Client: My starting design is a nanobody against a DUF3077 domain-containing protein from Pseudomonas.

Target: MSNQPPKDPNPDNVSIGSATFGEGATGSSTHRLFRVVPGHQYDYLLEQANVLMSCVYKLTREASLEPDDTLIVAAHYLSGMAKALIEDIAMAQMIAPLETQ

Starting design: EVQLVESGGGLVQPGGSLRLSCTTSTSLSDIEVVGWYRQAPGKQRELVASIYSDGDTYYADSMKGRFTISRDNARNTVFLEMNNLTTEDTAVYYCNAVLYTSSGDGVLYWGQGTQVTVSS

Modelled complex:
């Protein structure tokens, strides 16, 4: 199975680094622990988000069968990563198309 | 609702400098990320620079060394200092802000933009 990204990635379809996650010790909505690094192709980001959510699915199922706080904590961080990747793509796609004046 | 107002655009000669301002209606301490973007005629909007709530910065490769992003929390203002401008820097420059709700959702706000024109 090929895992290569598309041969001619669109340079305008990359992460922009607007999404962050991971609250600091104070629980503030700022000074987040992690951020999406700009410049990664959307297709690759979506592939990674899918992998992360697959992990979350397995962890939450295992936690429902046998409670384990560490599985829930892991699922929380992994879902935060996936959410941040998806949010960064969504925010980048909210850039309005050029309107010729 | 957060409002962003850009200013400082205008006409400048090649090699010149401009300083753009983005003033926010809410405290900068409540904003996780402020970014500057630009859109030239016929092109997609592209990231220029970002500044995070911890003061860390990011610059697109083509802007490194020429542009500086900074923040003044007392004035609720983020600046973009642009030096050694060329005609390829002609664009409308927009700022945006990302804030996170208590439930962890990112919310994006855009300004109206300010025109920068570099021509001789």
């Amino acid at each position: 199975m090929s895992n290569q990204p598309p041969k001619d990635p669109n340079p305008d379809n990359v992460s922009i680094g607007s999404a962050t996650f991971g609250e600091g010790a104070t629980g503030s909505s700022t000074h987040r622990l992690f951020r999406v690094v700009p410049g990664h192709q959307y297709d690759y980001l979506l592939e990674q988000a899918n992998v992360l959510m697959s992990c979350v699915y397995k962890l939450t199922r295992e936690a429902s069968l046998e409670p384990d706080d560490t599985l829930i904590v892991a699922a929380h961080y992994l879902s935060g990563m996936a959410k941040a990747l998806i949010e960064d793509i969504a925010m980048a796609q909210m850039i309005a198309p050029l309107e010729t004046q | 609702e957060v409002q962003l107002v850009e200013s400082g655009g205008g006409l400048v000669q090649p090699g010149g400098s401009l300083r753009l301002s983005c003033t926010t209606s809410t405290s900068l301490s409540d904003i996780e990320v402020v970014g500057w973007y630009r859109q030239a005629p016929g092109k997609q909007r592209e990231l220029v620079a970002s500044i995070y709530s911890d003061g860390d910065t990011y610059y697109a490769d083509s802007m490194k060394g020429r542009f500086t992003i900074s923040r003044d929390n007392a004035r609720n203002t983020v600046f973009l200092e642009m030096n050694n401008l060329t005609t390829e820097d002609t664009a409308v420059y927009y700022c945006n802000a990302v804030l996170y709700t208590s439930s962890g959702d990112g919310v994006l706000y855009w300004g109206q933009g300010t025109q920068v024109t570099v021509s001789s």

How does it sit?

Consultant: The structures are predictions, and the binding changes come from a model scoring them, not from measurement. Numbering is sequential along each chain, without an antibody scheme.

All three binding loops take part. In CDR1, E32 hydrogen-bonds to target T20 and the H31 backbone. In CDR2, Y52 and S53 bond to target backbone, while D54 and D56 form salt bridges with target R35. CDR3 spans two surfaces: Y100 meets target loop residues T20 and R32, while V98, G104, D105, G106 and L108 face a helical stretch bearing target K83, E87, M91 and M94. Framework residues Y37, R45 and W110 gather around target I95.

Client: Each step edits the best binder so far, the template. What comes of Y58I in CDR2 with G106K in CDR3?

Consultant: The pair is superior by the score and becomes the template. I58 rests against target P38, as the tyrosine does. Where G106 offers only a backbone hydrogen bond to target E87, K106 lies against that glutamate and bonds to both the side chain and backbone of target S18. Binder Y37 and N96 also pick up target M91, although D105 loses its salt bridge to target K83. A long, positive side chain plausibly suits this acidic neighbourhood, but neither edit is tested alone.

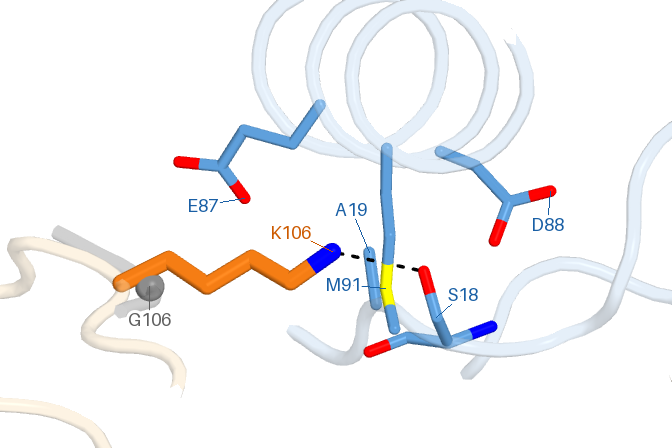
G106K, with the old side chain gray, the new one orange, and target residues including S18 and E87 blue. Here and below, any dashes link polar atoms that lie close in one sampled model; the discussion ignores those that don't recur across predictions.

Client: What about D105S and L108I, both in CDR3?

Consultant: This is expected to be a much weaker binder. In the template, D105 only grazes target K83, while L108 nestles against target M91 and M94. Isoleucine branches nearer the backbone and may fit those methionines poorly, but the variant has no reliable pose to confirm that.

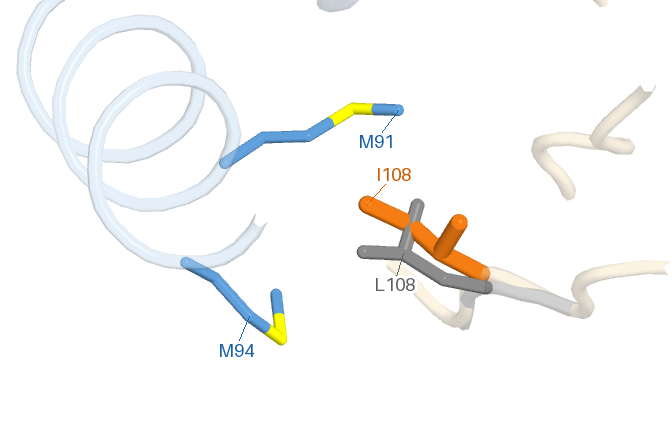
L108I overlaid on the template's pose, beside target M91 and M94.

Client: And S29I in CDR1 with D105Y?

Consultant: It is far inferior by the score. Both original residues are peripheral, with binder S29 brushing target T30 and D105 brushing target K83. The bulkier variant cannot be placed confidently, and such faint contacts do not explain the drop.

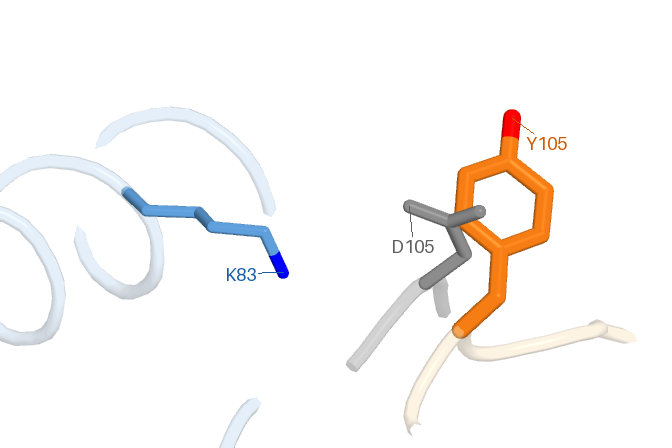
D105Y near target K83, superimposed on the template's pose.

Client: How does K106D with L108F fare?

Consultant: Much weaker binding is expected. Aspartate probably cannot reproduce the lysine's bonds to target S18, and it would bring negative charge near target E87. Phenylalanine puts a rigid ring where leucine meets the target methionines. Either could hurt, and the resulting pose is uncertain.

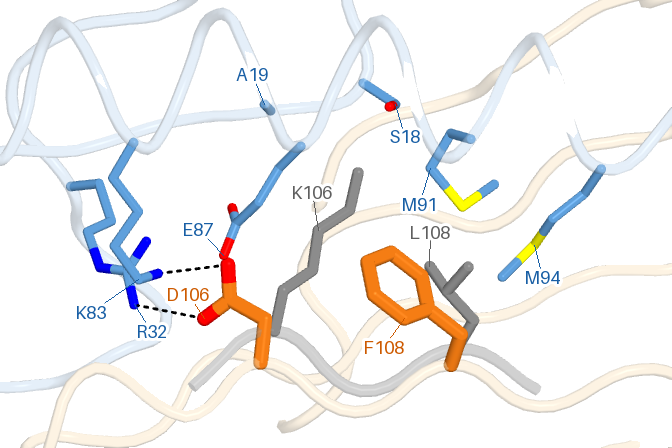
K106D and L108F with target S18, E87, M91 and M94.

Client: Suppose the step is Y52H in CDR2 with L108M.

Consultant: By the score, that is greatly inferior, with no dependable pose. Y52 bonds to the backbone of target G17 and leans on target T20 and R35, a span histidine may be too short to cover. Methionine keeps position 108 hydrophobic, but is more flexible than leucine.

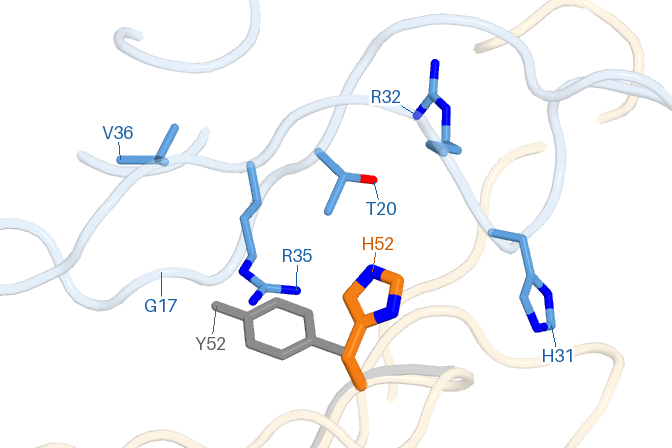
Y52H laid onto the template's pose, among target G17, T20 and R35.

Client: What of V33L in CDR1 and V98I in CDR3?

Consultant: This is expected to be a stronger binder, so both edits join the template. V33 only skims target G17, S18 and T20, whereas L33 sits against S18. I98 keeps the valine's contact with target M91 and also reaches S18. Each edit adds one carbon, so together they may fill spare room around that serine. Elsewhere, binder I58 gains target G17, while the framework gives up contacts with target I16 and binder N96 leaves M91.

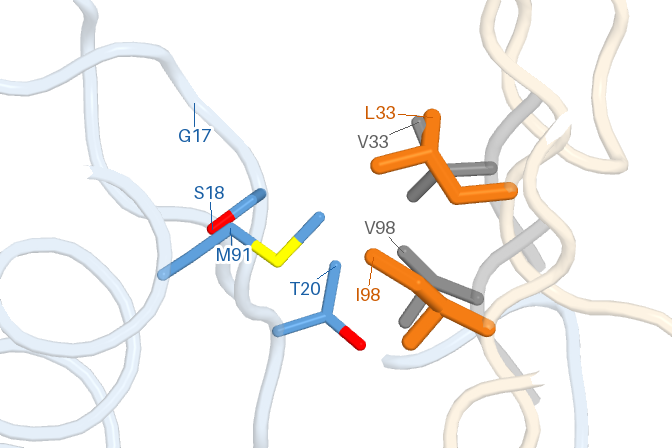
V98I and V33L with target G17, S18, T20 and M91.

Client: How about I98R and Y100N in CDR3?

Consultant: They are far inferior by the score. Arginine brings a long, charged chain to the spot where I98 meets target S18 and M91. Asparagine lacks the reach and ring with which Y100 bonds to the target T20 backbone and lies against target R32. Both are plausible costs, though the new contacts are unresolved.

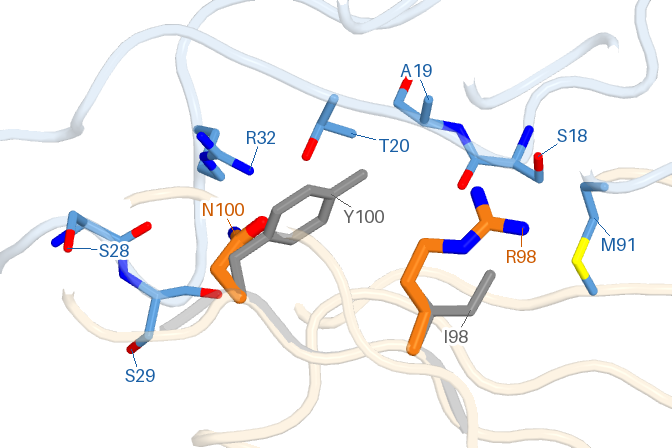
I98R and Y100N on the template's pose, with target S18, T20, R32 and M91.

Client: And E32Y in CDR1 with T101N in CDR3?

Consultant: Expect a much weaker binder, with no clear placement. E32 fits among target T20, T30, H31 and R32, where its acid may complement the arginine and a ring may crowd. T101 has no steady target contact, which points toward E32Y, although an effect on CDR3 shape remains possible.

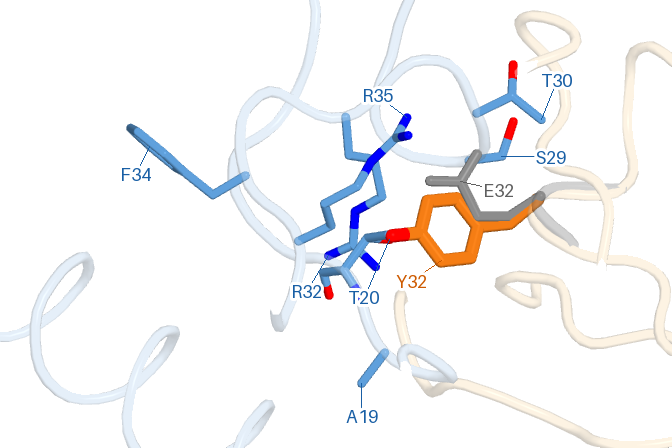
E32Y overlaid on the template's pose, near target T20, T30 and R32.

Client: What happens with D30H in CDR1 and Y52D?

Consultant: The score rates it far inferior. Binder D30 hardly meets target T30, so the likelier cost is losing the Y52 ring against target T20 and R35, along with its bond to G17. No trustworthy pose shows aspartate pairing with that arginine instead.

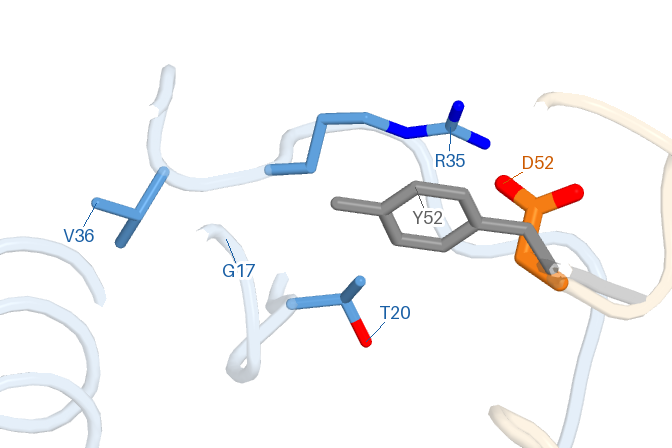
Y52D set into the template's pose, beside target G17, T20 and R35.

Client: What does L33Y with T101A do?

Consultant: It is expected to bind much more weakly. Tyrosine may be too large for the space L33 occupies beside target S18, while T101 has no lasting contact to lose. Without a firm pose, crowding remains an inference.

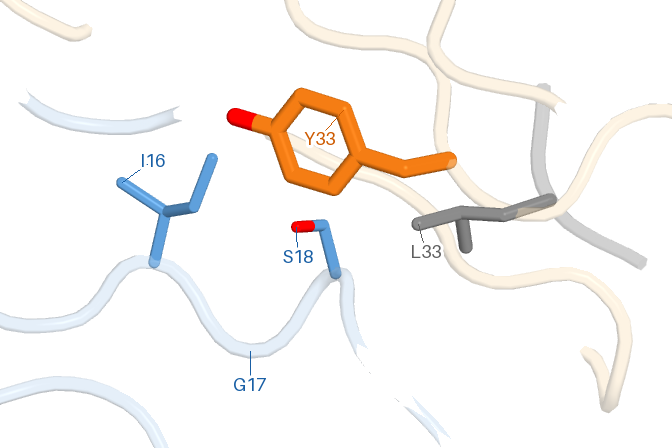
L33Y with target I16, G17 and S18.

Client: And D54R in CDR2 together with Y100L?

Consultant: That step is greatly inferior by the score. D54R replaces a salt-bridge partner of target R35 with a like charge. Leucine at 100 has neither a hydroxyl for the target T20 backbone nor an aromatic face for R32. The pose is unsettled, and the two effects cannot be separated.

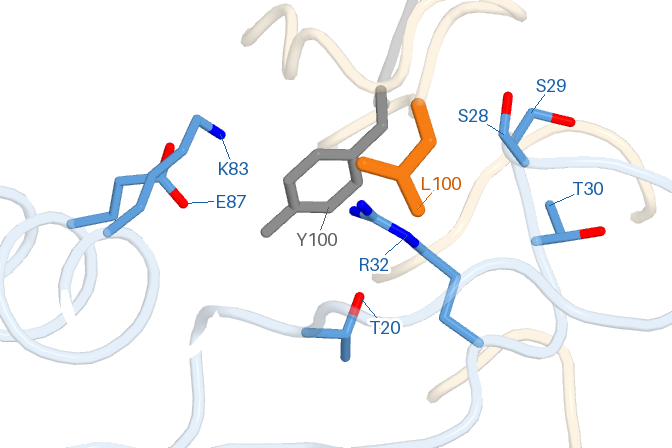
Y100L superimposed on the template's pose, near target T20 and R32.

Client: How do D56E in CDR2 and I98P turn out?

Consultant: A far weaker binder is predicted, with no convincing pose. Glutamate keeps the charge that D56 pairs with target R35, though at greater length. Proline seems more disruptive: it removes a backbone hydrogen-bond donor and could distort the strand facing target S18 and M91.

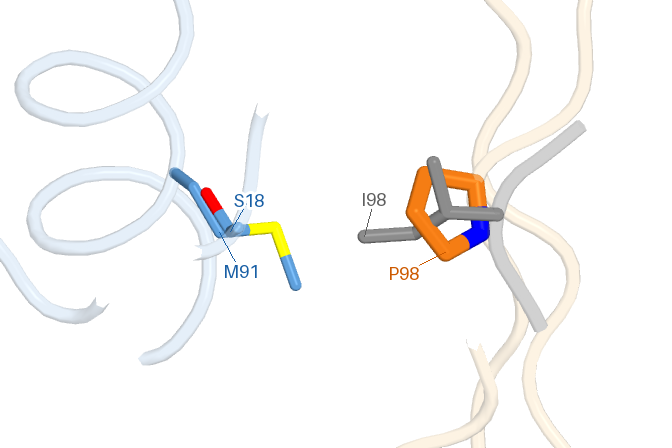
I98P on the template's pose, with target S18 and M91.

Client: What about Y100A with L108I?

Consultant: Far inferior by the score. Alanine strips away the side chain that meets target T20 and R32, and isoleucine reshapes the one touching target M91. The new arrangement is uncertain. L108I now appears in two losing pairs, but never alone.

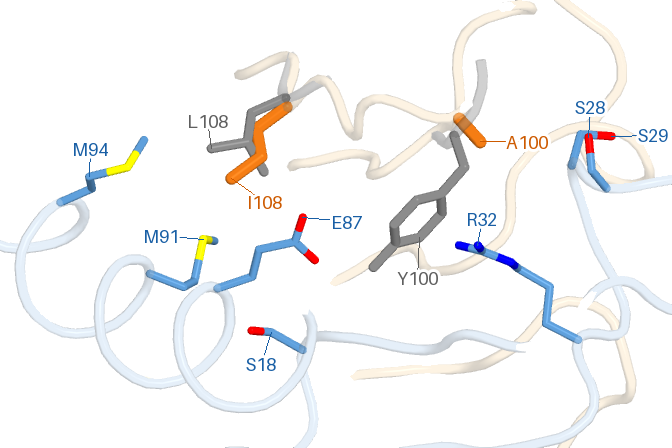
Y100A and L108I laid onto the template's pose, near target R32, M91 and M94.

Client: And if Y100A comes with I58L instead?

Consultant: It too is expected to be a much weaker binder, and its position is unclear. I58 touches target G17 and P38, and leucine preserves its size and hydrophobicity. The shared loss of Y100 is the simplest explanation, though I58L may contribute.

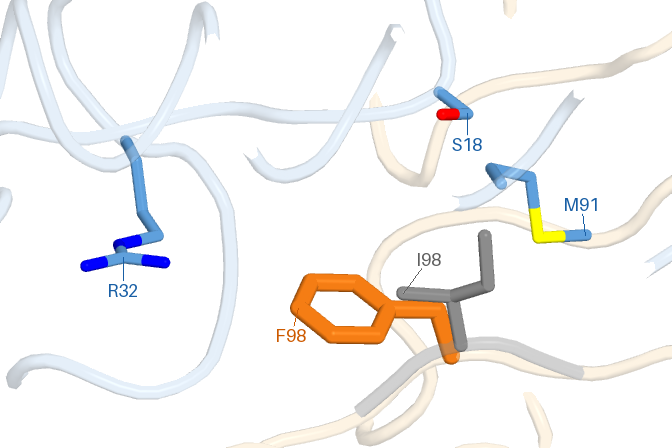
Y100A overlaid on the template's pose, with target T20, S29 and R32.

Client: What follows from I98F and S102G in CDR3?

Consultant: The variant is far inferior by the score and has no reliable placement. Phenylalanine may overfill the space I98 takes by target S18 and M91. S102 makes no consistent target contact, but glycine could loosen the loop.

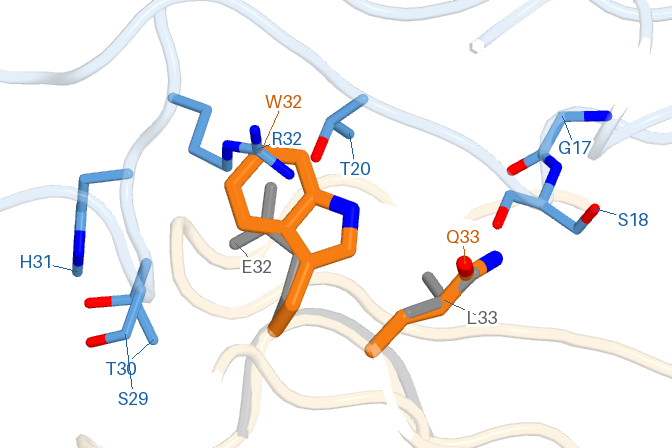
I98F set into the template's pose, among target S18, R32 and M91.

Client: How about the CDR1 neighbours E32W and L33Q?

Consultant: Binding is expected to be much weaker. Tryptophan is unlikely to reproduce the E32 hydrogen bonds to target T20 and H31, and glutamine puts an amide needing polar partners where leucine rests on target S18. The prediction leaves their actual contacts in doubt.

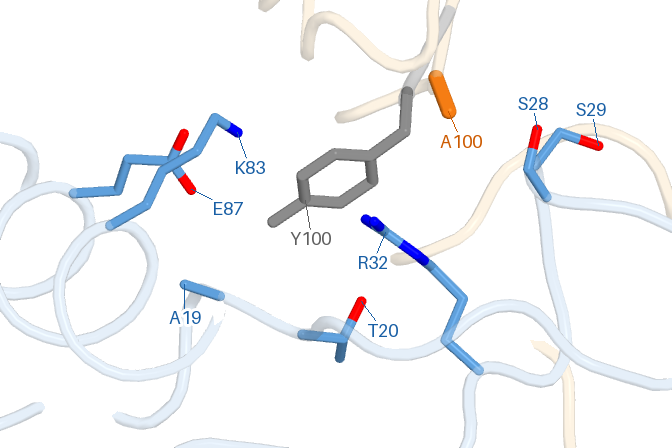
E32W and L33Q on the template's pose, with target S18, T20, H31 and R32.

Client: And Y52F with S102E?

Consultant: This pair is greatly inferior by the score. Phenylalanine retains the ring but lacks the hydroxyl, suggesting that the bond to the target G17 backbone matters. However, S102E adds a charge at a position without steady contacts, and no credible pose distinguishes the explanations.

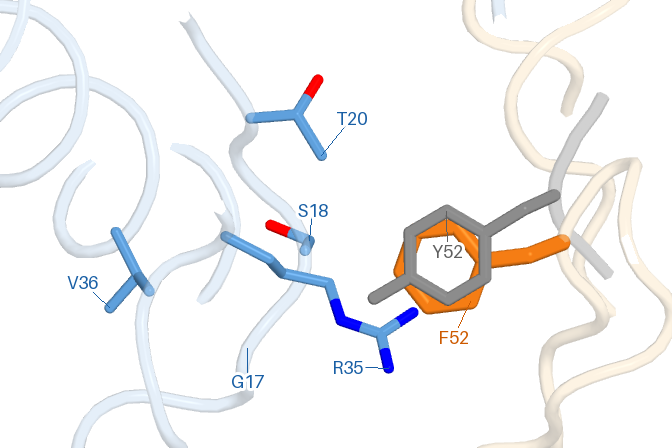
Y52F with target G17, T20 and R35.

Client: What comes of S53Q in CDR2 and G104R in CDR3?

Consultant: They give a much weaker predicted binder. S53 tucks against target T30 and bonds to the H31 backbone, while the G104 backbone bonds to target K83. Both close approaches may need small residues, and arginine could also repel that lysine. Where the variant sits is unresolved.

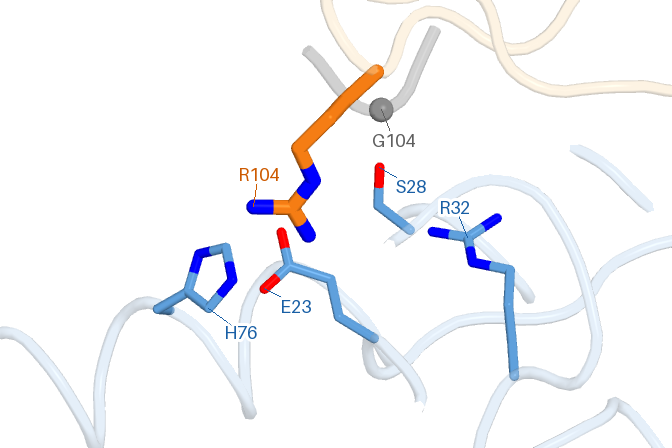
G104R superimposed on the template's pose, with target E23, S28, R32 and H76.

Client: What about D54T with I98T?

Consultant: It is superior by the score and becomes the template. Position 54 trades its salt bridge with target R35 for contact with target H31. T98 only grazes target S18 and loses the isoleucine's contact with M91. Those local changes do not readily explain the gain. Elsewhere, binder Q44 bonds to the target P97 backbone, the S53 backbone bonds to target H31, and W110 reaches target M94. The nanobody may therefore settle better as a whole, though neither edit can take sole credit.

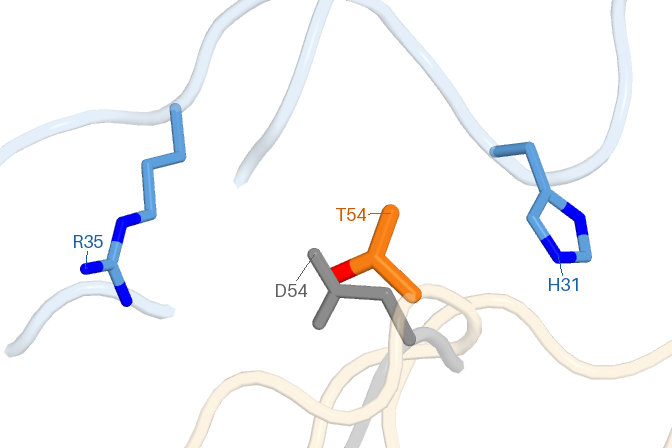
D54T with target H31 and R35.

Client: Which design is best overall?

Consultant: This template, carrying V33L, D54T, Y58I, V98T and G106K. It is far superior to the start by the score, and its predicted interface is moderately confident.

Final design: EVQLVESGGGLVQPGGSLRLSCTTSTSLSDIELVGWYRQAPGKQRELVASIYSTGDTIYADSMKGRFTISRDNARNTVFLEMNNLTTEDTAVYYCNATLYTSSGDKVLYWGQGTQVTVSS

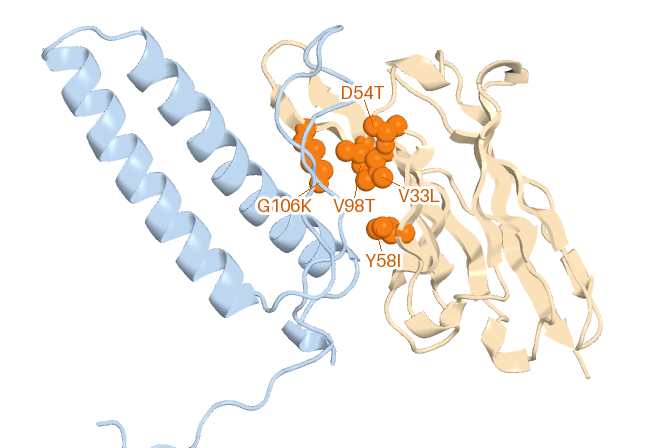
The final complex, with the target pale blue, the binder pale orange, and side chains that differ from the start as orange spheres.

Client: So what does this target want from a binder?

Consultant: Since the edits all come in pairs, preferences at single positions are inferences. Against the target's loops, the predictions favor well-placed hydrogen bonds, often to backbone. That means keeping binder E32, a small S53, and tyrosines at 52 and 100, whose rings also lie against target arginines. They favor lysine at 106, between target S18 and E87, and glycine at 104, by target K83.

On the hydrophobic patch of target M91, M94 and I95, the best design retains L108 and the unedited framework residues Y37, R45 and W110. Elsewhere the predictions favor modest size: leucine at 33, isoleucine at 58, and a beta-branched residue such as threonine or isoleucine at 98. Threonine serves at 54, so that salt bridge appears dispensable.

They disfavor pairs that put rings at 32, 33 or 98, arginine or proline at 98, arginine at 54 or 104, or an acid at 106. Even conservative replacements of Y52 or L108 appear only in far inferior designs, as does every replacement tried for Y100.